# Substitutions in a nanobody modeled against the trigger factor PPIase domain

The target was the FKBP-type PPIase domain of trigger factor, a ribosome-associated chaperone, from Thermus thermophilus. The site was a surface of strands carrying exposed hydrophobic side chains, bordered by short helical segments and acidic loops. The binder was a 125-residue nanobody (VHH).

Target sequence: KDHLFVRTEEGAEFPIDLAKALPHVREALLGKKAGDVVMVPVLNDKGEKVREVRTEVLEVKTLKLP

Starting nanobody sequence: EVQLQASGGGFVQPGGSLRLSCAASGYTLSTYTVGWFRQAPGKEREFVSAITSSRGDNTYYADSVKGRFTISRDNSKNTVYLQMNSLRAEDTATYYCAPGFSSRGLTSLGGYIYWGQGTQVTVSS

The two are predicted to dock like this:
Amino acid sequence: KDHLFVRTEEGAEFPIDLAKALPHVREALLGKKAGDVVMVPVLNDKGEKVREVRTEVLEVKTLKLP
Amino acid sequence: EVQLQASGGGFVQPGGSLRLSCAASGYTLSTYTVGWFRQAPGKEREFVSAITSSRGDNTYYADSVKGRFTISRDNSKNTVYLQMNSLRAEDTATYYCAPGFSSRGLTSLGGYIYWGQGTQVTVSS
């Protein structure tokens, strides 16, 4: 599974382990590569999209499963 | 591998205090919004508190915990704390911390990246 390092529109940079990410975050980022800009949805408690966060993929590391 | 660890739960009498910790390894937690949520048996997970990092450390609290709980960040320890004072039976729950994408959507579960294991807080006489 992919392990991404990203930068958001607010300037925060952090890793995301796609295997642990909530489904809507994983779906938005799955298959993306360094340099891609992704609109990651933010859902309310009813599962409805209420906004998107512009997110740039800085690095992609693919974990090798045992 | 990135790990996020909520800890510090326990058994306490009403009126007592506990301090929960949200610590991370493999990345710098201070770059995230960090939120605390809790879930009692048979109830939905609900927002407790959050601290942001995008424009300084702004703090947010659910109405039910204002004045009793304090969220703080210690960057030297890569840890966010939730100090819980004047505990009540209704505070009994599993408490979870999670990293968030932004300073928006703080009170919604879907505004966070992932959820780790929680820590149990039991308030009973």

Residues were numbered sequentially along each chain, not by an antibody scheme. All structures and effects on binding came from structure prediction, so they are plausible estimates rather than measurements.

In the starting model, the nanobody's CDR1 lay along target residues E13 to P15. In CDR3, F101 and I113 rested on target F14 and I16, while the backbones of G110 and I113 formed hydrogen bonds with the target. Each step made one or more substitutions in the best design so far and was compared with it.

## CDR3 against the strands and helical rim

The first step, S108L in CDR3, was predicted to be tolerated, with little change in rank. The serine had only grazed target L43, N44 and D45, whereas the leucine packed against N44. Nearby, binder F101 gained contact with target V53, and binder S102 with target E10. A largely polar loop probably offered leucine little hydrophobic surface to bury, and the starting design was kept.

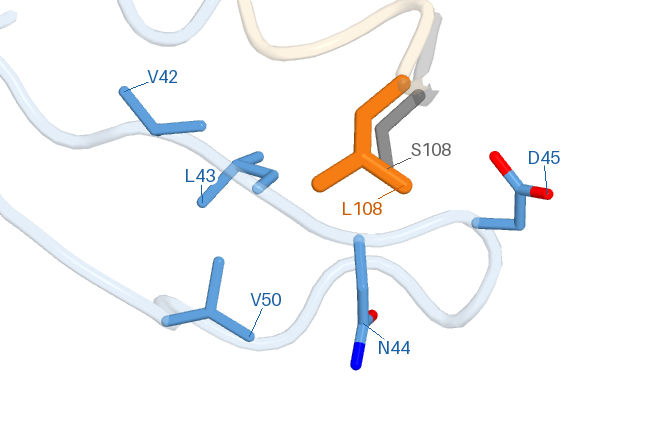
S108L beside target L43, N44 and D45, with the old side chain in gray, the new one in orange and target residues in blue. In every panel, a dashed line is a polar contact in that particular model; the text follows the consensus of the predictions, so the two can differ.

The next step combined G110R and I113V, and it ranked worse. The backbone of G110 had been hydrogen bonded to target H24 and L43, and I113 had packed on target F14 and I16 while pairing its backbone with L22. The variant could not be placed reliably, so its contacts were unknown. Arginine may have crowded a close backbone approach, but its effect could not be separated from that of the valine. Both were discarded.

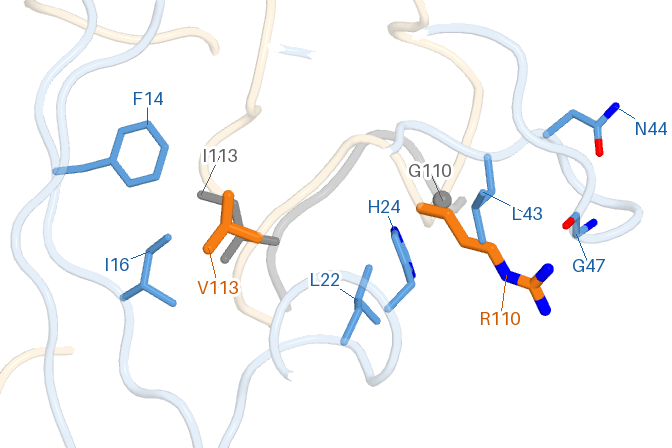
G110R and I113V with target F14, I16, L22, H24 and L43.

I113A on its own came out ahead in the prediction. Like the isoleucine, the alanine touched target F14 and I16 and kept the backbone bond to L22. Elsewhere, binder Q3, P99 and F101 gained packing on target D17, F14 and V53, respectively. Hydrogen bonds from binder V2 to target K20 and from binder Y32 to target P15 disappeared, as did a potentially repulsive approach of binder E1 to target D17. A methyl group seemed enough for this hydrophobic spot, and the smaller residue may have let the nanobody settle differently. A113 was carried forward.

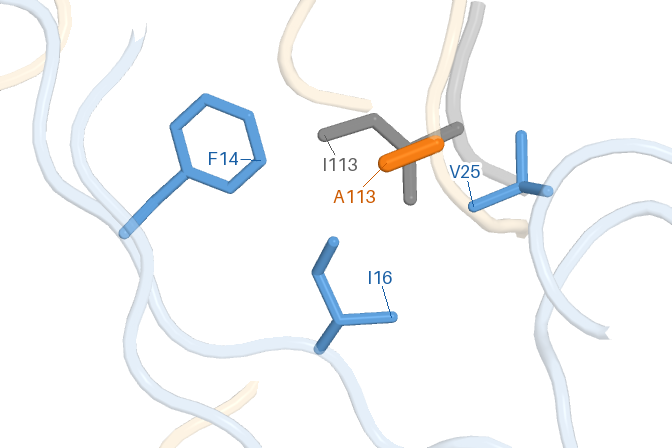
I113A facing target F14, I16 and V25.

F101L with S102T also ranked better. The phenylalanine had spread across target F14, I16, V25, V40 and V53, while the leucine touched only V40 and V42. The threonine retained the serine's hydrogen bond to target E10 and added packing on V53. Aliphatic side chains plausibly suited these exposed valines, even though position 101 now reached less of the target. Neither substitution could be credited alone, and both were kept.

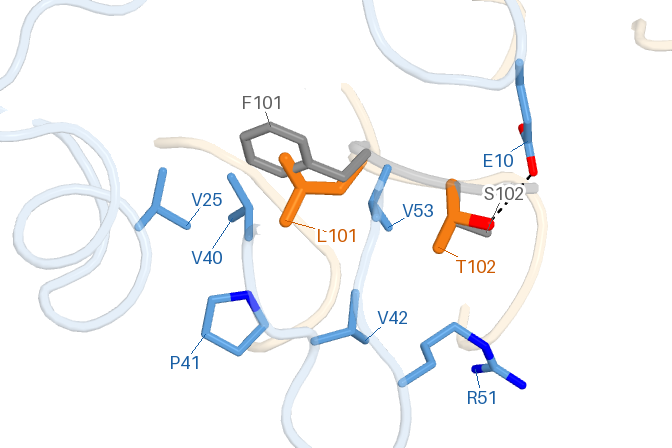
F101L and S102T near target E10, V40, V42 and V53.

The pair T107K and G110W was predicted to be damaging. T107 had brushed target D45, but the lysine found no lasting partner. The tryptophan packed on target H24 and L43 and kept the backbone bond to H24, yet the backbone pairing with L43 was lost. Binder S108 exchanged its packing on target N44 for a hydrogen bond to the L43 backbone. The large ring may have pushed the loop out of register, although the lysine could also have contributed. The pair was dropped.

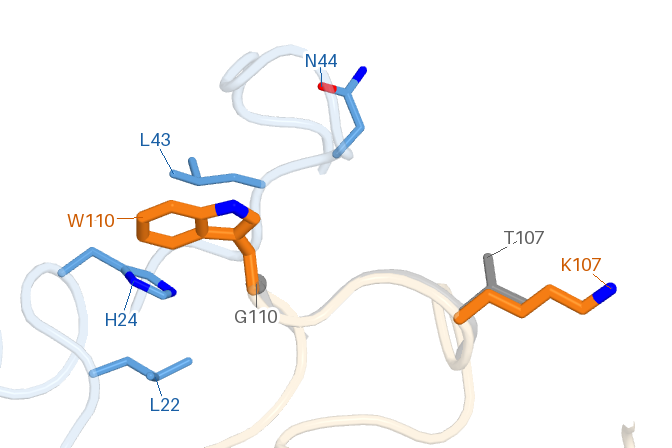
G110W and T107K with target L22, H24, L43 and N44.

L101V with G110D came out far behind in the prediction and was not retained. No dependable binding pose emerged to compare with the leucine's packing on target V40 and V42 or the glycine's backbone bonds. Valine has a shorter reach, and aspartate would have brought a charge into a close contact. Every replacement of G110 had now accompanied a decline, which suggested a need for glycine, though each had come with a second substitution.

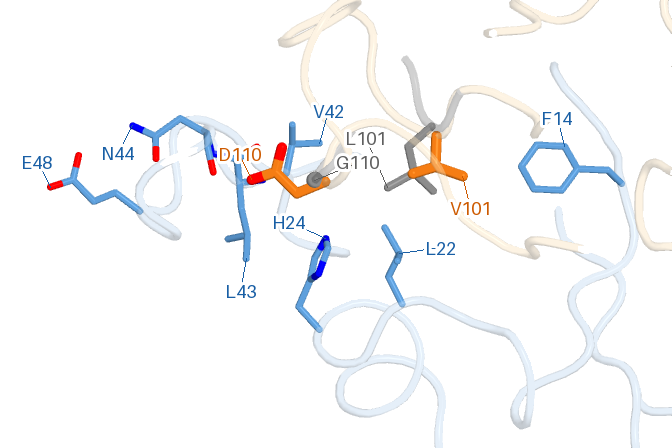
L101V and G110D laid onto the earlier design's pose, with target F14, H24, V42 and L43.

## CDR1, CDR2 and the edge of the interface

Y32I in CDR1, together with D57G in CDR2, was predicted to be advantageous. By this stage Y32 had no steady hold on the target, whereas the isoleucine packed against target F14. Binder Q3 also gained a hydrogen bond to the backbone of target P15. Position 57 made no consistent contact before or after. Hydrophobic packing on the phenylalanine ring was the more direct explanation, but an indirect effect of the glycine remained possible. Both substitutions were adopted.

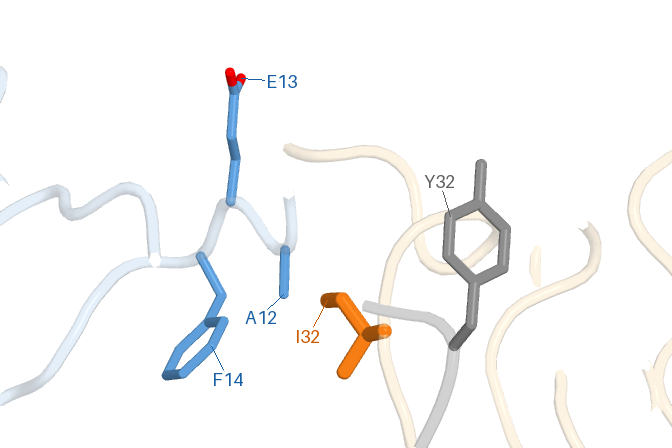
Y32I beside target A12, E13 and F14.

With T28S in CDR1 and L109I in CDR3, the nanobody was predicted to bind more tightly. Threonine and serine at position 28 both only skimmed target E13. L109 had lightly touched target L22 and D45, while the isoleucine packed against L22. Its different branching may have fitted that leucine better, although the two substitutions were not tested separately. This became the best design so far.

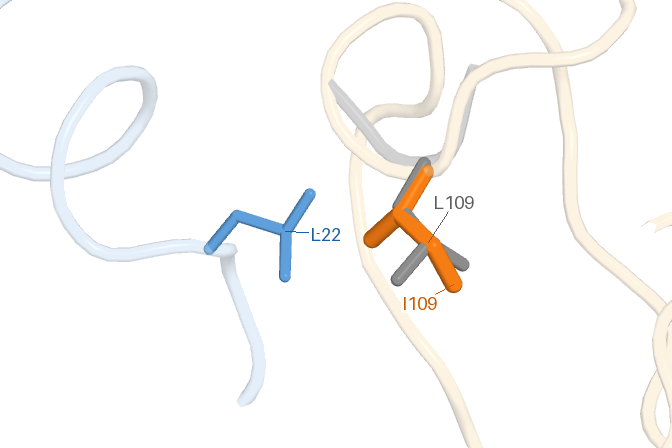
L109I next to target L22.

N58S in CDR2 and T107Y in CDR3 left the ranking essentially unchanged. Position 58 had no stable target contact with either residue, and the tyrosine gave up the threonine's faint contact with target D45. The backbone of binder R104 gained a hydrogen bond to target R51, without evident benefit. Both positions appeared peripheral, and neither substitution was carried forward.

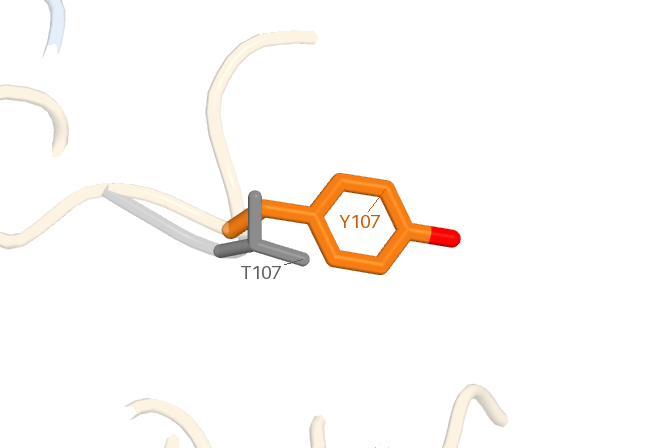
T107Y, with no target residue close enough to be drawn.

## The body of the CDR3 loop

G100E ranked worse and was set aside. Glycine and glutamate alike made only glancing contact with target F14, and the differences lay elsewhere. Binder T102 lost its hydrogen bond to target E10 and its packing on V53, while binder S108 and W115 gained hydrogen bonds to the backbones of target L43 and K20, respectively. Replacing a flexible glycine may have shifted the loop unfavorably in this sequence context.

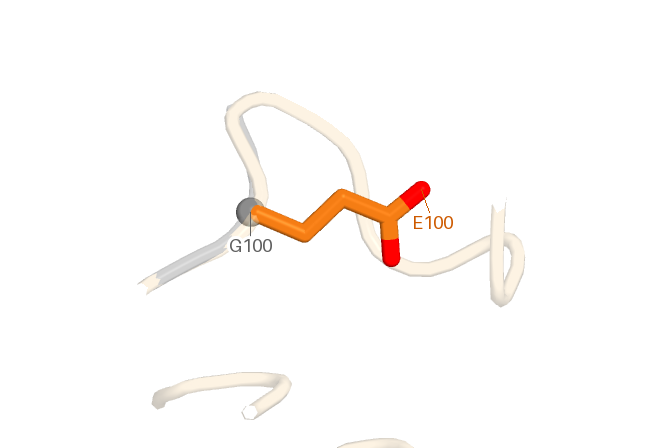
G100E, shown without target residues because none lay near enough.

L106S was predicted to bind much more weakly and was not kept. Neither residue made steady contact with the target. Binder T31 lost its hydrogen bond to the target E13 backbone and binder T102 lost its bond to E10, while binder L101 reached target V25 and binder S108 bonded to D45. Direct contacts did not explain so large a decline. The leucine may have supported the shape of CDR3 from within the nanobody.

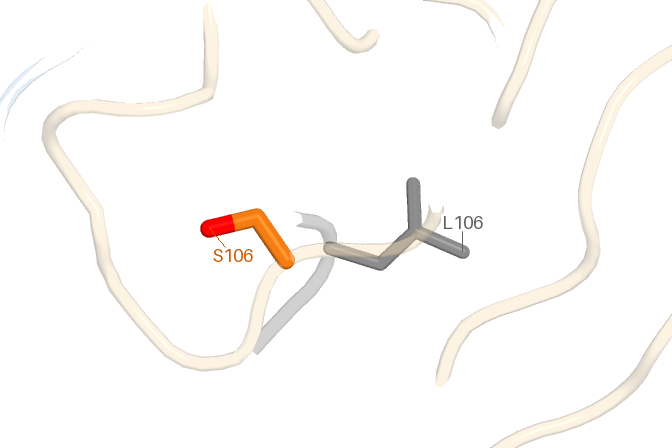
L106S, with no target residue in drawing range.

The following step combined G100E, S103G and G111A, and it came out ahead in the prediction. E100 had no persistent target contact, and G103 gave up the serine's hydrogen bonds to target E10. A111, like the glycine before it, lightly touched target V42 and L43. Binder T102 also lost its bond to E10, and binder L101 left target V40. At the N-terminus, binder E1 gained packing on target F5 and P15, though it lay near the like-charged E59.

Because G100E alone had ranked worse, the gain presumably depended on one or both of its companions. A glycine at position 103 might have restored flexibility lost at position 100. The hydrogen bonds to target E10 appeared dispensable here, and all three substitutions were carried forward.

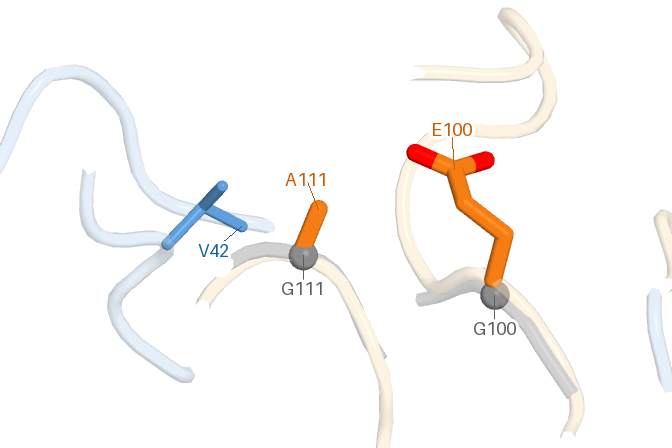
G111A and G100E, with target V42.

## Packing around target F14 and V42

I32N with A113M ranked far worse. The asparagine replaced the isoleucine's packing on target F14 with a hydrogen bond to the E13 backbone. The methionine kept the alanine's contacts and extended to target V25. Binder E1 moved away from target F5, P15 and E59, and binder V2 packed on P15 instead. Lost hydrophobic cover at position 32, excess bulk at position 113, or both could have been responsible. The latter fitted the earlier advantage of alanine over isoleucine. Neither was retained.

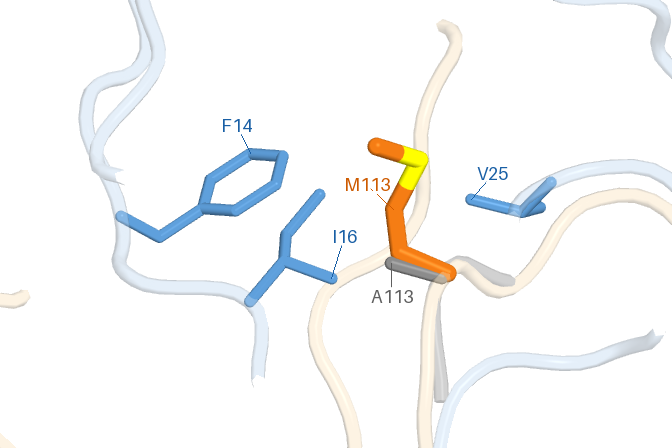
A113M against target F14, I16 and V25.

S108Y with A111V was predicted to be strongly damaging. The tyrosine packed on target N44 and V50 but lost the serine's hydrogen bond to the L43 backbone. The valine pressed on target V42, which the alanine had only grazed. Binder E1 again left F5, P15 and E59, this time forming a salt bridge with target K20, while binder V2 moved onto P15. Since leucine had earlier been tolerated at position 108, crowding at position 111 was plausible but unproven. The variant was discarded.

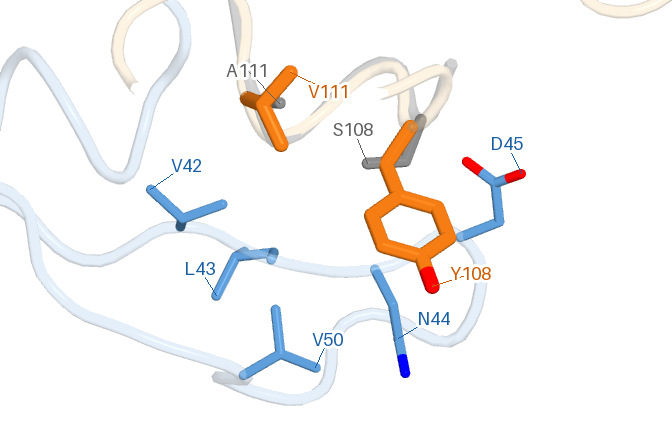
S108Y and A111V along target V42, L43, N44 and V50.

T102S, a return to the starting residue, was predicted to be tolerated and ranked about the same. The threonine had packed on target V42, R51 and V53, whereas the serine only brushed E10, R51 and V53. The extra methyl group therefore seemed to matter little in this background. The best design so far kept its threonine.

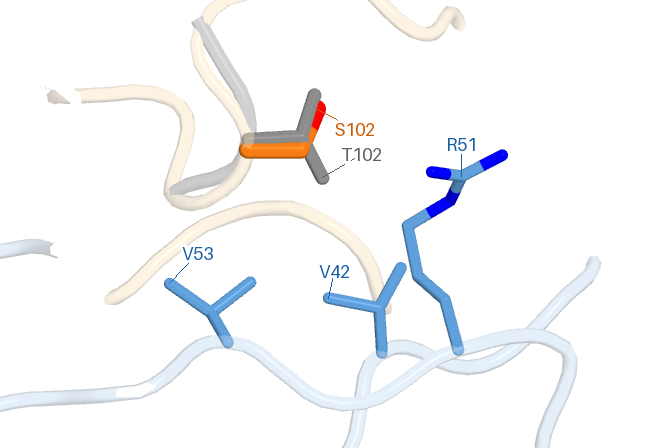
T102S near target V42, R51 and V53.

P99L came out far behind in the prediction and was not adopted. Both proline and leucine packed on target F14. Binder E1 once more lost its contacts with target F5, P15 and E59, while binder V2 and Y114 packed on P15. As the local contact survived, the likelier cause was a change in loop geometry, through loss of proline's backbone constraint or the greater reach of leucine.

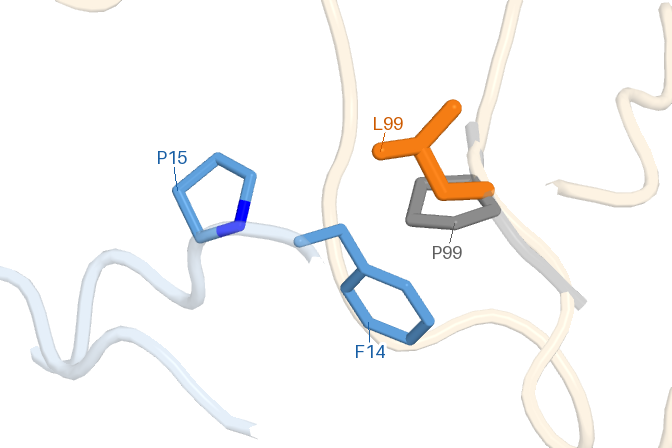
P99L beside target F14 and P15.

## The assembled interface

The best design overall carried T28S, Y32I, D57G, G100E, F101L, S102T, S103G, L109I, G111A and I113A. It ranked far better than the starting nanobody, and its interface was predicted with confidence.

Final nanobody sequence: EVQLQASGGGFVQPGGSLRLSCAASGYSLSTITVGWFRQAPGKEREFVSAITSSRGGNTYYADSVKGRFTISRDNSKNTVYLQMNSLRAEDTATYYCAPELTGRGLTSIGAYAYWGQGTQVTVSS

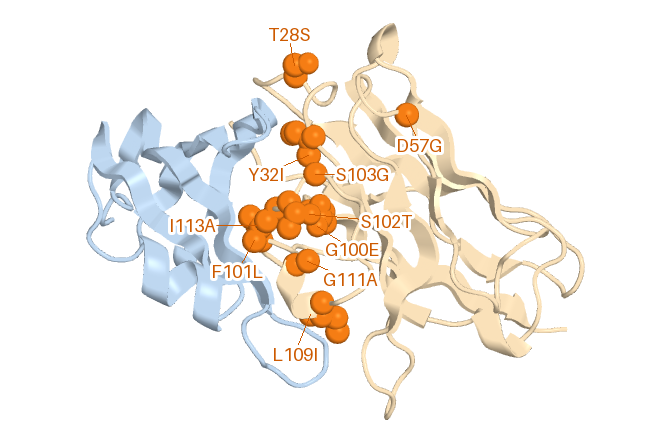
The whole final complex, with the target in pale blue, the nanobody in pale orange and side chains that differ from the start as orange spheres.

The predictions favored close hydrophobic cover of target F14 and I16, supplied by binder Y27, I32, P99, A113 and Y114. The clearest preferences, each supported by a single substitution, were for alanine over isoleucine at position 113 and proline over leucine at position 99. Target V42 and V53 were covered by leucine at binder position 101 and threonine at 102, where serine served about as well.

Backbone hydrogen bonds secured the rim, linking binder G110 to target H24 and L43, A113 to L22, and W115 to K20. Binder T31 and S108 added bonds to the backbones of target E13 and L43. At the N-terminus, binder E1 lay on target F5 and P15, and binder Q3 on I16 and D17.

The predictions favored keeping glycine at position 110, a small residue at 111 and a hydrophobic one at 32, although that evidence came from combined substitutions. They also favored leucine over serine at position 106, despite its lack of steady target contact. They disfavored G100E on its own and, more broadly, added bulk where CDR3 approached the target most closely, even when the larger side chain touched more of the surface.